# Reading an antibody interface: an Fv against bacterial thymidylate synthase

The starting design was an antibody Fv, a pair of heavy-chain and light-chain variable domains, set against a bacterial thymidylate synthase. All structures here were modelled, and every gain, loss or tie in binding came from computation rather than experiment. Residues are numbered sequentially along each chain, not by an antibody numbering scheme.

Target: MQITHLLEYTSRTQLRQWLAENHQTAKECWVTVNRSKQPRTDCIPYVEAVEEALCFGWIDSTVKRLPDGRCAQRLSPRRKSSHWTDLNLQRCRSLAERGLMTEAGWQAMPE

Starting design: VH: QVQLVQSGAEVKKPGASVKVSCKASGYTFTKRTIHWVRQAPGQGLEWMGWIIPGNGATNFAQIFQGRVTLTRDTSISTAYMDLNRLKSDDTAVYYCARGGDEGSKYHTQAMDVWGAGTTVTVSS VL: DIQMTQSPSSLSASVGDRVTITCQASQDIGKFLNWYQQQPGKAPKLLIYDATSLQTGVPSRFSGSGSGTDFTFTISSLQPEDIGTYYCQQGLSFPTFGGGTKLEIK

Computed backbone of the complex, before any changes:
């Protein structure tokens, strides 16, 4: 799978802005993330990218390692019939308690 | 013409409950979030919560936990705010306001149409 | 909760003056910021959303700028009808409003 639109953001609010503008019309994005335990300032922590995706009814999938130690994380809209993991359900509940969930994220959640 | 028409003024005693209605017209009620915001006399704006009329999902400010209930009746395009265990400092004007339906207005939680407000006075 | 600090709390200006109001967020909110006008005895009215975007029907003398934590609202040439209280509001999480800026006209 080819990386066709790599978002090189350094904060979760940049990714949130992109999702706010594009989550209804885009089929995917790739965002640079840190999946290591060593902190980085040149990309978003992986968990934060997943959290923003969940806020808009999107999910993470394929990941590719980049030469500089960052990862390119694919994000895309959830399919209507997708199964929910317990981890992602807990993440959504936490996001709701923090006031971060959007209507799109709520619409994507199981009843 | 988009409108949010609110129920009339209420006078309540401490410990009572109040239910304020907000009837929407001029747009598809189920397509836009409804926010509730209050303003005590001489004070600023205080967000209380929102409801998504299409599915009934709600979200609330922590300070109203357990005291506020948001509901709607989609057959009459009306949202409701119930506040119980009223205290004198709940005296305020209560507004309903429509959220955006696309783009930045929706995701910034901008409130683009407001009701005229409902004055609730809580006094012994 | 994200706190919004609005400055000044009040100001008085003459018709034709340039008016500037600032709003500071307690954390990075990107551009998730809105501005409202509330004239005396009336409901709030949305002026600016997404930090910089002018709401339909709002005069072009109103503008907004900023991102992150520091935001500015400007009236380029004050008019008599601009009297009222102005509020910023963040929409990143649980909405919160600034304390308001009361604008009086000399």
């Amino acid at each position: 799978m080819q990386i066709t639109h790599l978002l090189e953001y350094t904060s979760r609010t940049q990714l949130r802005q992109w999702l706010a503008e594009n989550h209804q019309t885009a089929k995917e994005c790739w965002v640079t993330v840190n999946r290591s335990k060593q902190p980085r300032t040149d990309c978003i922590p992986y968990v934060e990218a997943v959290e923003e995706a969940l806020c808009f009814g999107w999910i993470d999938s394929t990941v590719k390692r980049l030469p500089d130690g960052r990862c390119a994380q694919r994000l895309s809209p959830r399919r209507k019939s997708s199964h929910w993991t317990d981890l992602n359900l807990q993440r959504c509940r936490s996001l709701a308690e923090r006031g971060l969930m959007t209507e799109a994220g709520w619409q994507a959640m199981p009843e | 013409q988009v409108q949010l028409v609110q129920s009339g003024a209420e006078v309540k005693k401490p410990g009572a409950s109040v239910k304020v209605s907000c009837k929407a017209s001029g747009y598809t009620f189920t397509k836009r979030t409804i926010h509730w915001v209050r303003q005590a006399p001489g004070q600023g704006l205080e967000w209380m919560g929102w409801i998504i009329p299409g599915n009934g999902a709600t979200n609330f400010a922590q300070i109203f936990q357990g005291r506020v209930t948001l509901t709607r009746d989609t057959s009459i395009s009306t949202a409701y705010m119930d506040l119980n265990r009223l205290k004198s400092d709940d005296t305020a004007v209560y507004y309903c306001a429509r959220g955006g339906d696309e783009g930045s207005k929706y995701h910034t939680q901008a409130m683009d149409v407001w009701g005229a407000g409902t004055t609730v006075t809580v006094s012994s | 909760d994200i706190q919004m600090t609005q400055s000044p709390s009040s100001l008085s200006a003459s018709v034709g003056d340039r008016v500037t109001i600032t709003c500071q967020a307690s954390q990075d909110i990107g551009k998730f910021l809105n501005w409202y006008q509330q004239q005396p005895g009336k409901a709030p009215k949305l002026l600016i959303y997404d930090a910089t975007s002018l709401q339909t029907g709002v005069p072009s003398r109103f503008s907004g700028s900023g991102s992150g934590t520091d935001f500015t609202f400007t009236i380029s040439s004050l008019q008599p009808e601009d009297i009222g209280t102005y509020y910023c509001q963040q929409g990143l999480s649980f909405p919160t409003f600034g304390g308001g800026t009361k604008l009086e006209i000399k």

The light chain lay against a target helix, with Asp28 hydrogen-bonded to target Thr13, Phe32 against Arg16 and Gln17, and Leu92 against Arg16. Light-chain Ser93 and Phe94 covered the target's Glu97 to Gly99 stretch, while light-chain Asp50 sat near the like-charged target Glu21. Heavy-chain His107 met target Ala20, His23 and Phe56, and heavy-chain Thr33, Trp50, Ile52 and Tyr106 gathered around target Glu103 and Trp106. This was the first working design, the running best on which each variant was built and against which it was compared.

## 1. Heavy-chain threonine 33 to isoleucine

Thr33, in CDR-H1, formed a hydrogen bond to target Glu103. With isoleucine in its place, predicted binding was stronger, and the variant became the working design.

Ile33 only grazed Glu103, and heavy-chain Ile52 lost its packing there. However, heavy-chain Trp50 reached target Gly99, light-chain Leu92 reached target Leu100, and light-chain Asp50 no longer lay close to target Glu21. The benefit probably came from this resettling of the interface.

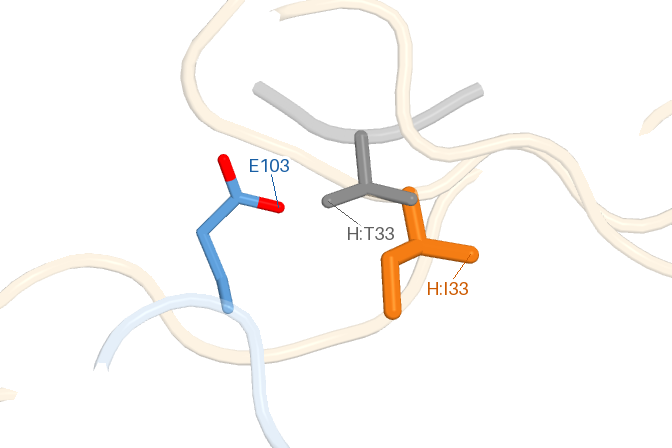
Heavy-chain threonine 33 to isoleucine beside target Glu103, with the old side chain gray, the new one orange and target residues blue. Dashes in these pictures mark polar contacts in a single prediction; the discussion ignores those that don't recur across predictions.

## 2. Heavy-chain glutamine 109 to arginine

Gln109, in CDR-H3, had no lasting contact with the target. Arginine was predicted to strengthen binding and was carried forward.

Arg109 hydrogen-bonded to the backbone of target Gly99 and Met101. Heavy-chain His107 also gained packing on target Thr102, while Trp50 left Gly99. Arginine's long side chain can donate several hydrogen bonds to a loop's carbonyl oxygens, which apparently outweighed the nearby positive charge of target Arg16.

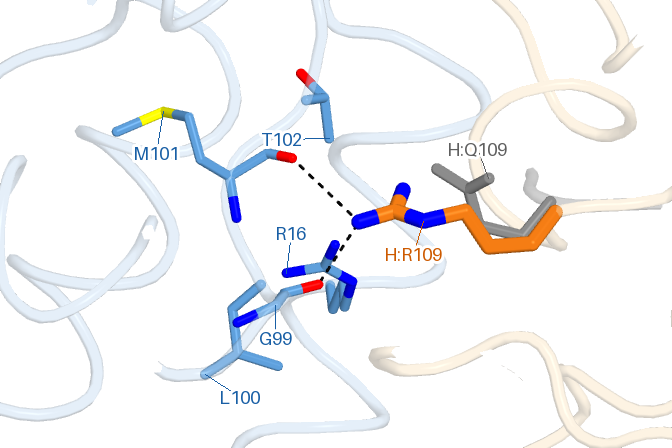
Heavy-chain glutamine 109 to arginine, with target Arg16 and Gly99 through Thr102.

## 3. Light-chain glycine 30 to histidine

Gly30, in CDR-L1, brushed target Thr13. Predicted binding was far weaker with histidine, so glycine stayed.

The variant could not be placed reliably on the target. A ring may have crowded the helix or disturbed a loop shape that glycine allowed, but neither explanation could be checked.

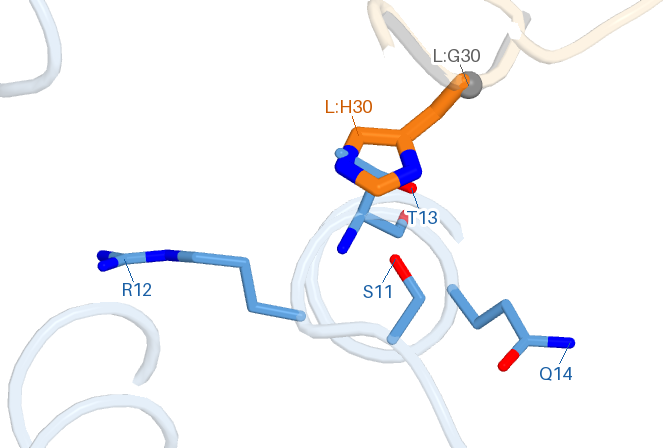
Light-chain glycine 30 to histidine, overlaid on the working design's pose, with target Ser11 through Gln14.

## 4. Heavy-chain glycine 103 to leucine

Gly103, in CDR-H3, made no consistent target contact. The substitution was predicted to weaken binding greatly and was dropped.

The leucine found no partner either, and heavy-chain His107 lost its packing on target Thr102. The loop may have shifted, though the contacts did not explain so large a loss.

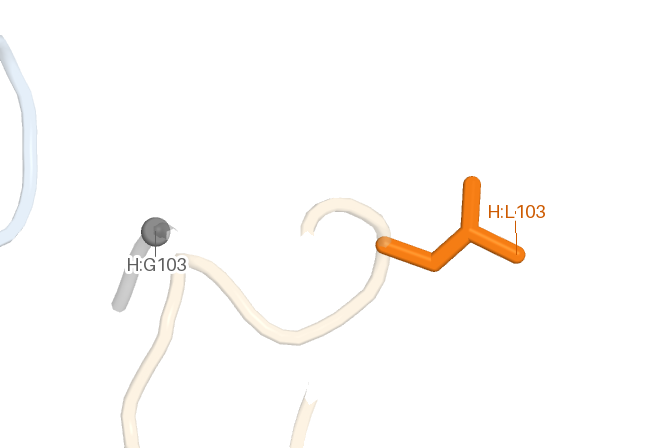
Heavy-chain glycine 103 to leucine, with the earlier binder overlaid on the variant's pose and no target residue near enough to draw.

## 5. Heavy-chain glutamate 102 to leucine

Glu102, in CDR-H3, lightly touched target His23 and Glu103. Leucine left predicted binding about the same and was not kept.

It packed against target Glu103, but a nonpolar contact with a charged surface residue was probably worth little.

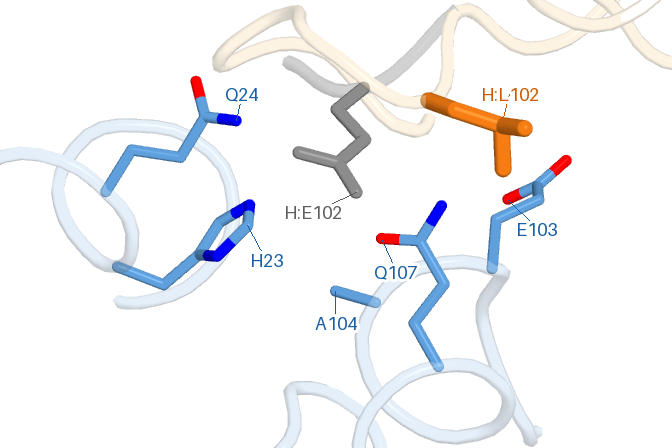
Heavy-chain glutamate 102 to leucine, with target His23, Gln24, Glu103, Ala104 and Gln107.

## 6. Heavy-chain threonine 30 to serine and arginine 109 to isoleucine

Thr30, in CDR-H1, skimmed target Glu103, while Arg109 bonded to the backbone of target Gly99 and Met101. Together the substitutions made predicted binding much weaker, and neither was retained.

No dependable pose emerged. Isoleucine's side chain cannot donate hydrogen bonds, making the loss of arginine the likelier cause, although the two effects were not separated.

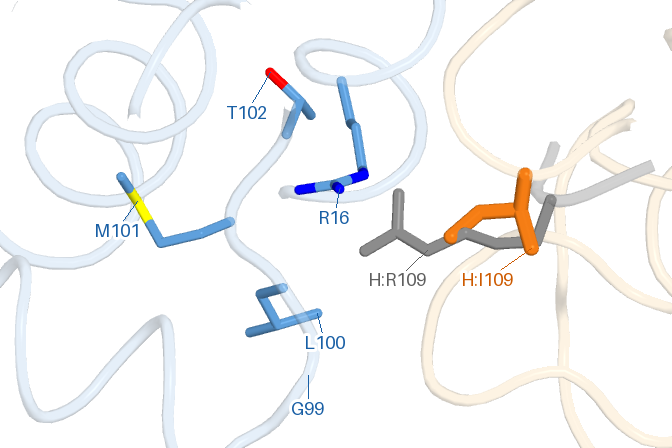
Heavy-chain arginine 109 to isoleucine, with target Arg16 and Gly99 through Thr102.

## 7. Heavy-chain glycine 103 to glutamine and light-chain phenylalanine 94 to serine

Gly103 had no steady partner, whereas Phe94, in CDR-L3, rested on target Glu97, Arg98 and Gly99. The pair was predicted to weaken binding sharply and was discarded.

The modelled position of the antibody became uncertain. Serine could hardly replace a broad aromatic surface, but position 103 had already proved sensitive to leucine, so either substitution might have been responsible.

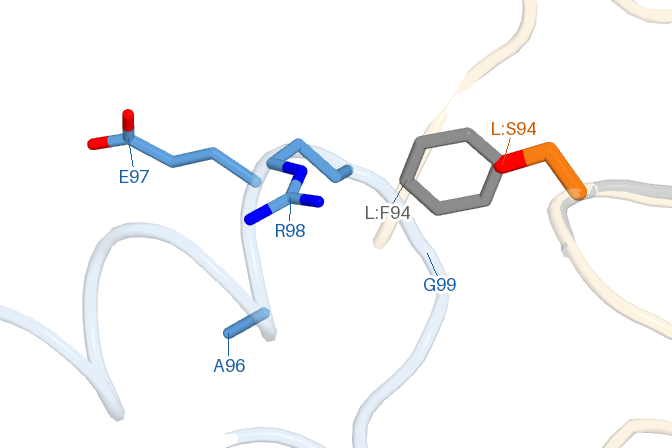
Light-chain phenylalanine 94 to serine, overlaid on the working design's pose, with target Ala96 through Gly99.

## 8. Light-chain leucine 92 to tyrosine

Leu92, in CDR-L3, packed against target Arg16 and Leu100. Tyrosine gave stronger predicted binding and entered the working design.

Tyr92 kept both contacts, added packing on target Thr13, and hydrogen-bonded to target Arg12 and Glu52. The site seemed to suit both parts of tyrosine: a ring for the nonpolar surfaces and a hydroxyl for the charged groups beyond.

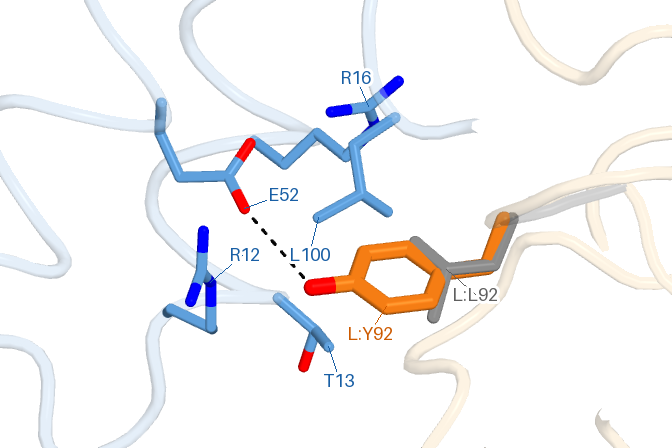
Light-chain leucine 92 to tyrosine, with target Arg12, Thr13, Arg16, Glu52 and Leu100.

## 9. Heavy-chain aspartate 101 to tyrosine and light-chain serine 93 to threonine

Asp101, in CDR-H3, did not engage the target, and Ser93, in CDR-L3, made glancing contact with target Arg98, Gly99 and Leu100. Predicted binding was essentially unchanged, so the working design stood.

Tyr101 formed no stable contact. Thr93, with its extra methyl group, packed on target Leu100, apparently too small an addition to matter here.

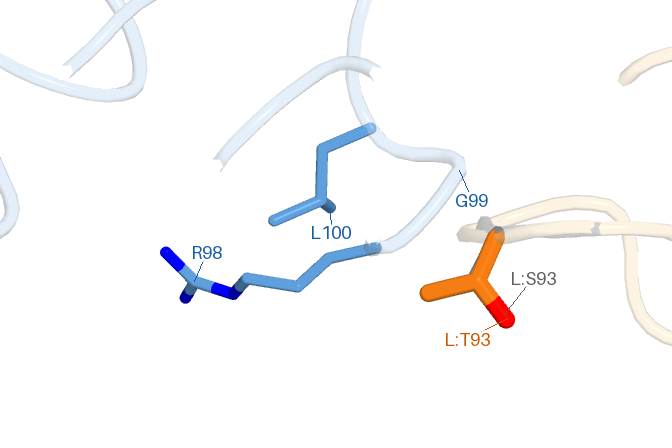
Light-chain serine 93 to threonine, with target Arg98, Gly99 and Leu100.

## 10. Heavy-chain aspartate 101 to tyrosine

Asp101, still without a target partner, was now changed alone. Tyrosine was predicted to preserve binding and was not adopted.

It just reached target Glu103. This result suggested that the preceding pair had not concealed a gain cancelled by a loss.

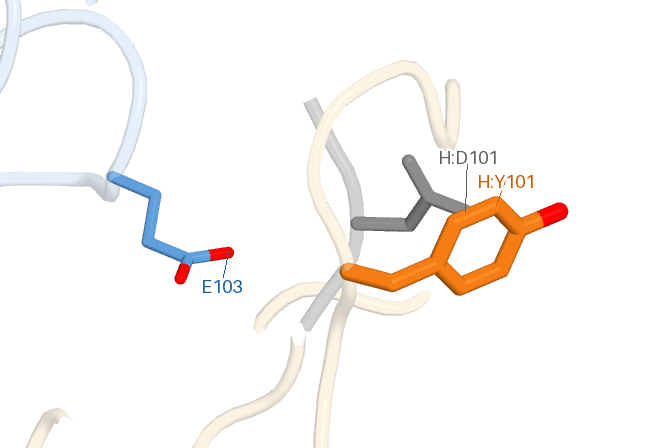
Heavy-chain aspartate 101 to tyrosine, with target Glu103.

## 11. Light-chain phenylalanine 32 to lysine

Phe32, in CDR-L1, lay against target Arg16 and Gln17. With lysine, predicted binding was far weaker, and phenylalanine remained.

Lys32 hydrogen-bonded to Gln17 but lost the packing on both residues. A flexible, positive side chain near Arg16 was probably a poor exchange for a flat ring.

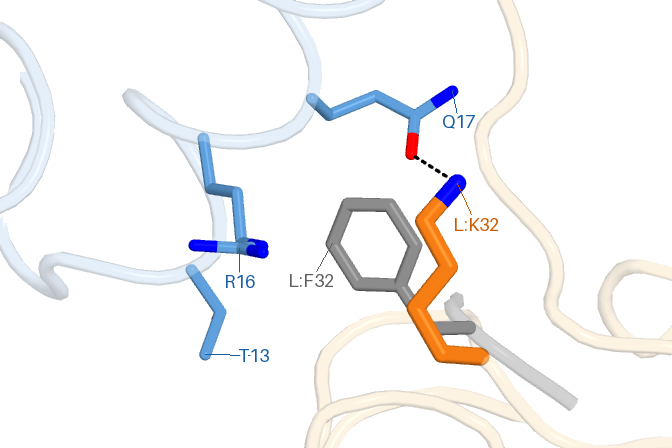
Light-chain phenylalanine 32 to lysine, with target Thr13, Arg16 and Gln17.

## 12. Heavy-chain arginine 32 to serine

Arg32, in CDR-H1, had no persistent target contact. Serine made little difference to predicted binding and was left out.

Ser32 grazed target Glu103, and neighboring heavy-chain Ile33 now packed on it. Once more, extra contact with this glutamate seemed to bring little.

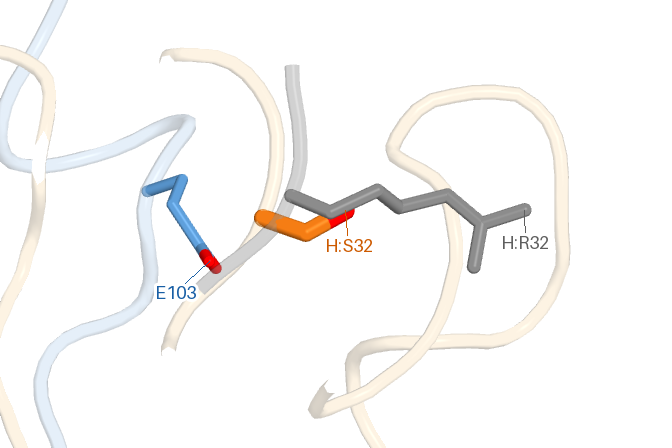
Heavy-chain arginine 32 to serine, with target Glu103.

## 13. Heavy-chain threonine 30 to arginine and light-chain serine 93 to threonine

Thr30 by now had no steady contact, and Ser93 only brushed target Arg98 through Leu100. Predicted binding stayed level, and neither substitution went forward.

Arg30 found no partner, so its charge probably went unused. Thr93 again packed on target Leu100 without evident benefit.

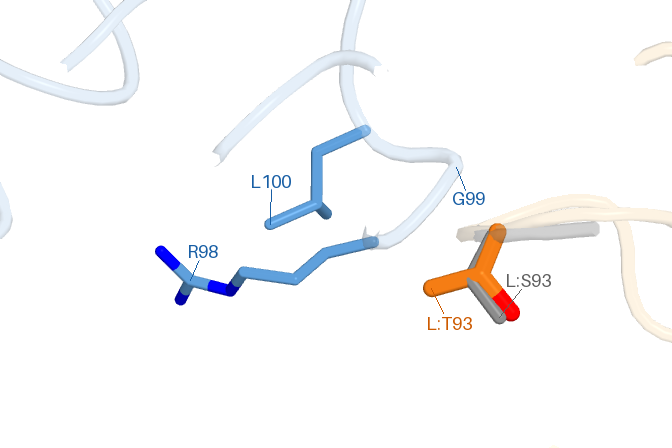
Light-chain serine 93 to threonine beside target Arg98, Gly99 and Leu100.

## 14. Heavy-chain methionine 111 to phenylalanine

Met111, near the base of CDR-H3, did not contact the target. The substitution had no clear effect on predicted binding and was set aside.

Phe111 also stayed clear of the target, so one large hydrophobic residue presumably served as well as the other.

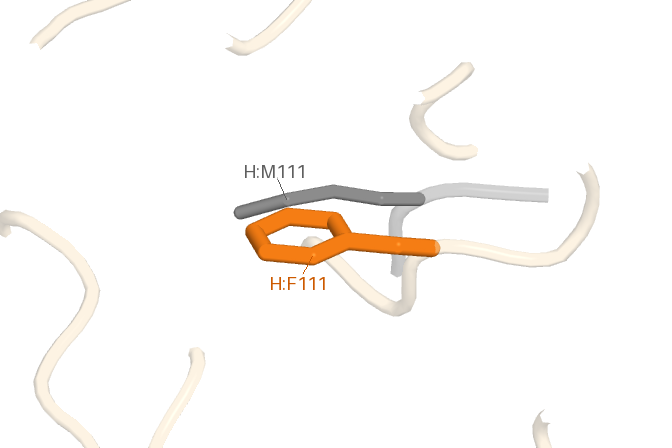
Heavy-chain methionine 111 to phenylalanine, with no target residue near enough to draw.

## 15. Heavy-chain glycine 100 to leucine and light-chain serine 93 to threonine

Gly100, in CDR-H3, lacked a regular target contact, and Ser93 lightly touched target Arg98 through Leu100. This combination was predicted to strengthen binding, and both substitutions joined the working design.

Thr93 packed on target Leu100 as before. The new heavy-chain leucine made no steady target contact, but the backbone of heavy-chain Ser104 gained a hydrogen bond to target His23. Because Thr93 had appeared in two neutral variants, the leucine may have helped by shaping CDR-H3. It was never tested alone, however, so the gain belonged to the pair.

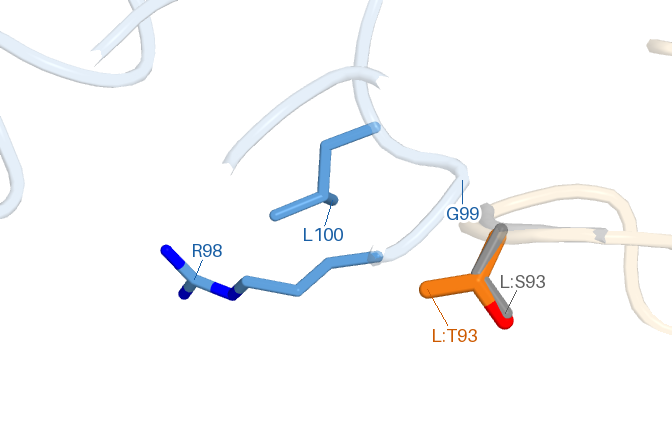
Light-chain serine 93 to threonine, shown against target Arg98, Gly99 and Leu100.

## 16. Heavy-chain glycine 103 to tyrosine

Gly103 now just touched target Glu103. Predicted binding was about equal with tyrosine, so glycine was retained.

Tyr103 packed on target Glu103 and Gln107 and hydrogen-bonded to Gln107. Bulk alone therefore seemed unlikely to explain leucine's earlier cost at this position, though the surrounding design had also changed.

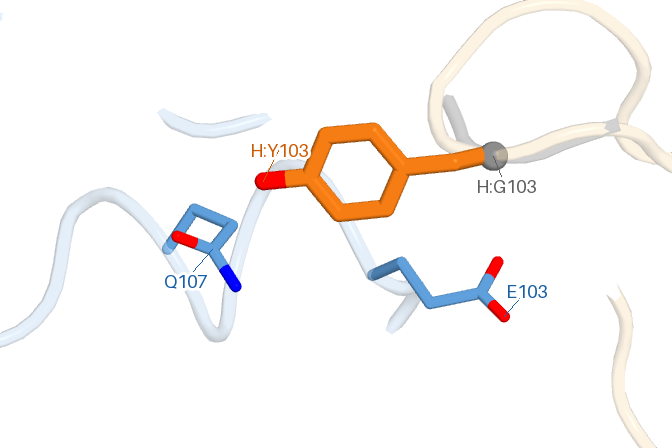
Heavy-chain glycine 103 to tyrosine, with target Glu103 and Gln107.

## The final design and what the predictions favored

Variant 15 was the best overall, with a confidently modelled interface and far stronger predicted binding than the start. It carried the substituted heavy-chain Ile33, Leu100 and Arg109 and light-chain Tyr92 and Thr93.

Final design: VH: QVQLVQSGAEVKKPGASVKVSCKASGYTFTKRIIHWVRQAPGQGLEWMGWIIPGNGATNFAQIFQGRVTLTRDTSISTAYMDLNRLKSDDTAVYYCARGLDEGSKYHTRAMDVWGAGTTVTVSS VL: DIQMTQSPSSLSASVGDRVTITCQASQDIGKFLNWYQQQPGKAPKLLIYDATSLQTGVPSRFSGSGSGTDFTFTISSLQPEDIGTYYCQQGYTFPTFGGGTKLEIK

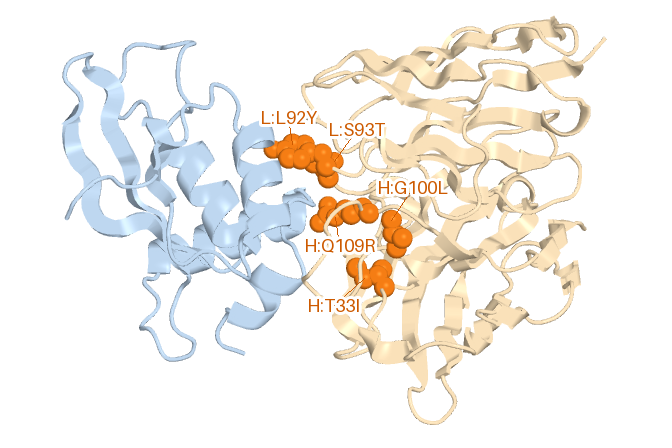
The whole final complex, with the target pale blue, the binder pale orange and side chains that differ from the start as orange spheres.

Along the target's Arg12 to Gln17 helix, the predictions favored aromatic side chains: light-chain Phe32 against Arg16 and Gln17, and light-chain Tyr92, whose hydroxyl could reach Arg12 and Glu52. Light-chain Asp28 added hydrogen bonds to target Ser11 and Thr13.

At the target's Glu97 to Thr102 stretch, they favored a long hydrogen-bond donor, heavy-chain Arg109, for the backbone, with light-chain Phe94 and Thr93 packing alongside. Heavy-chain His107 and Ser104 supplied polar contacts to target His23 and Gln24, with His107 also packing on Ala20, Phe56 and Thr102. Asp28, Ser104 and His107 were never varied, so their roles rested on the modelled contacts alone.

Added contact around target Glu103 brought no clear predicted gain. The predictions argued against histidine at light-chain 30, lysine at light-chain 32 and leucine at heavy-chain 103 and, less certainly, against giving up heavy-chain Arg109 or light-chain Phe94.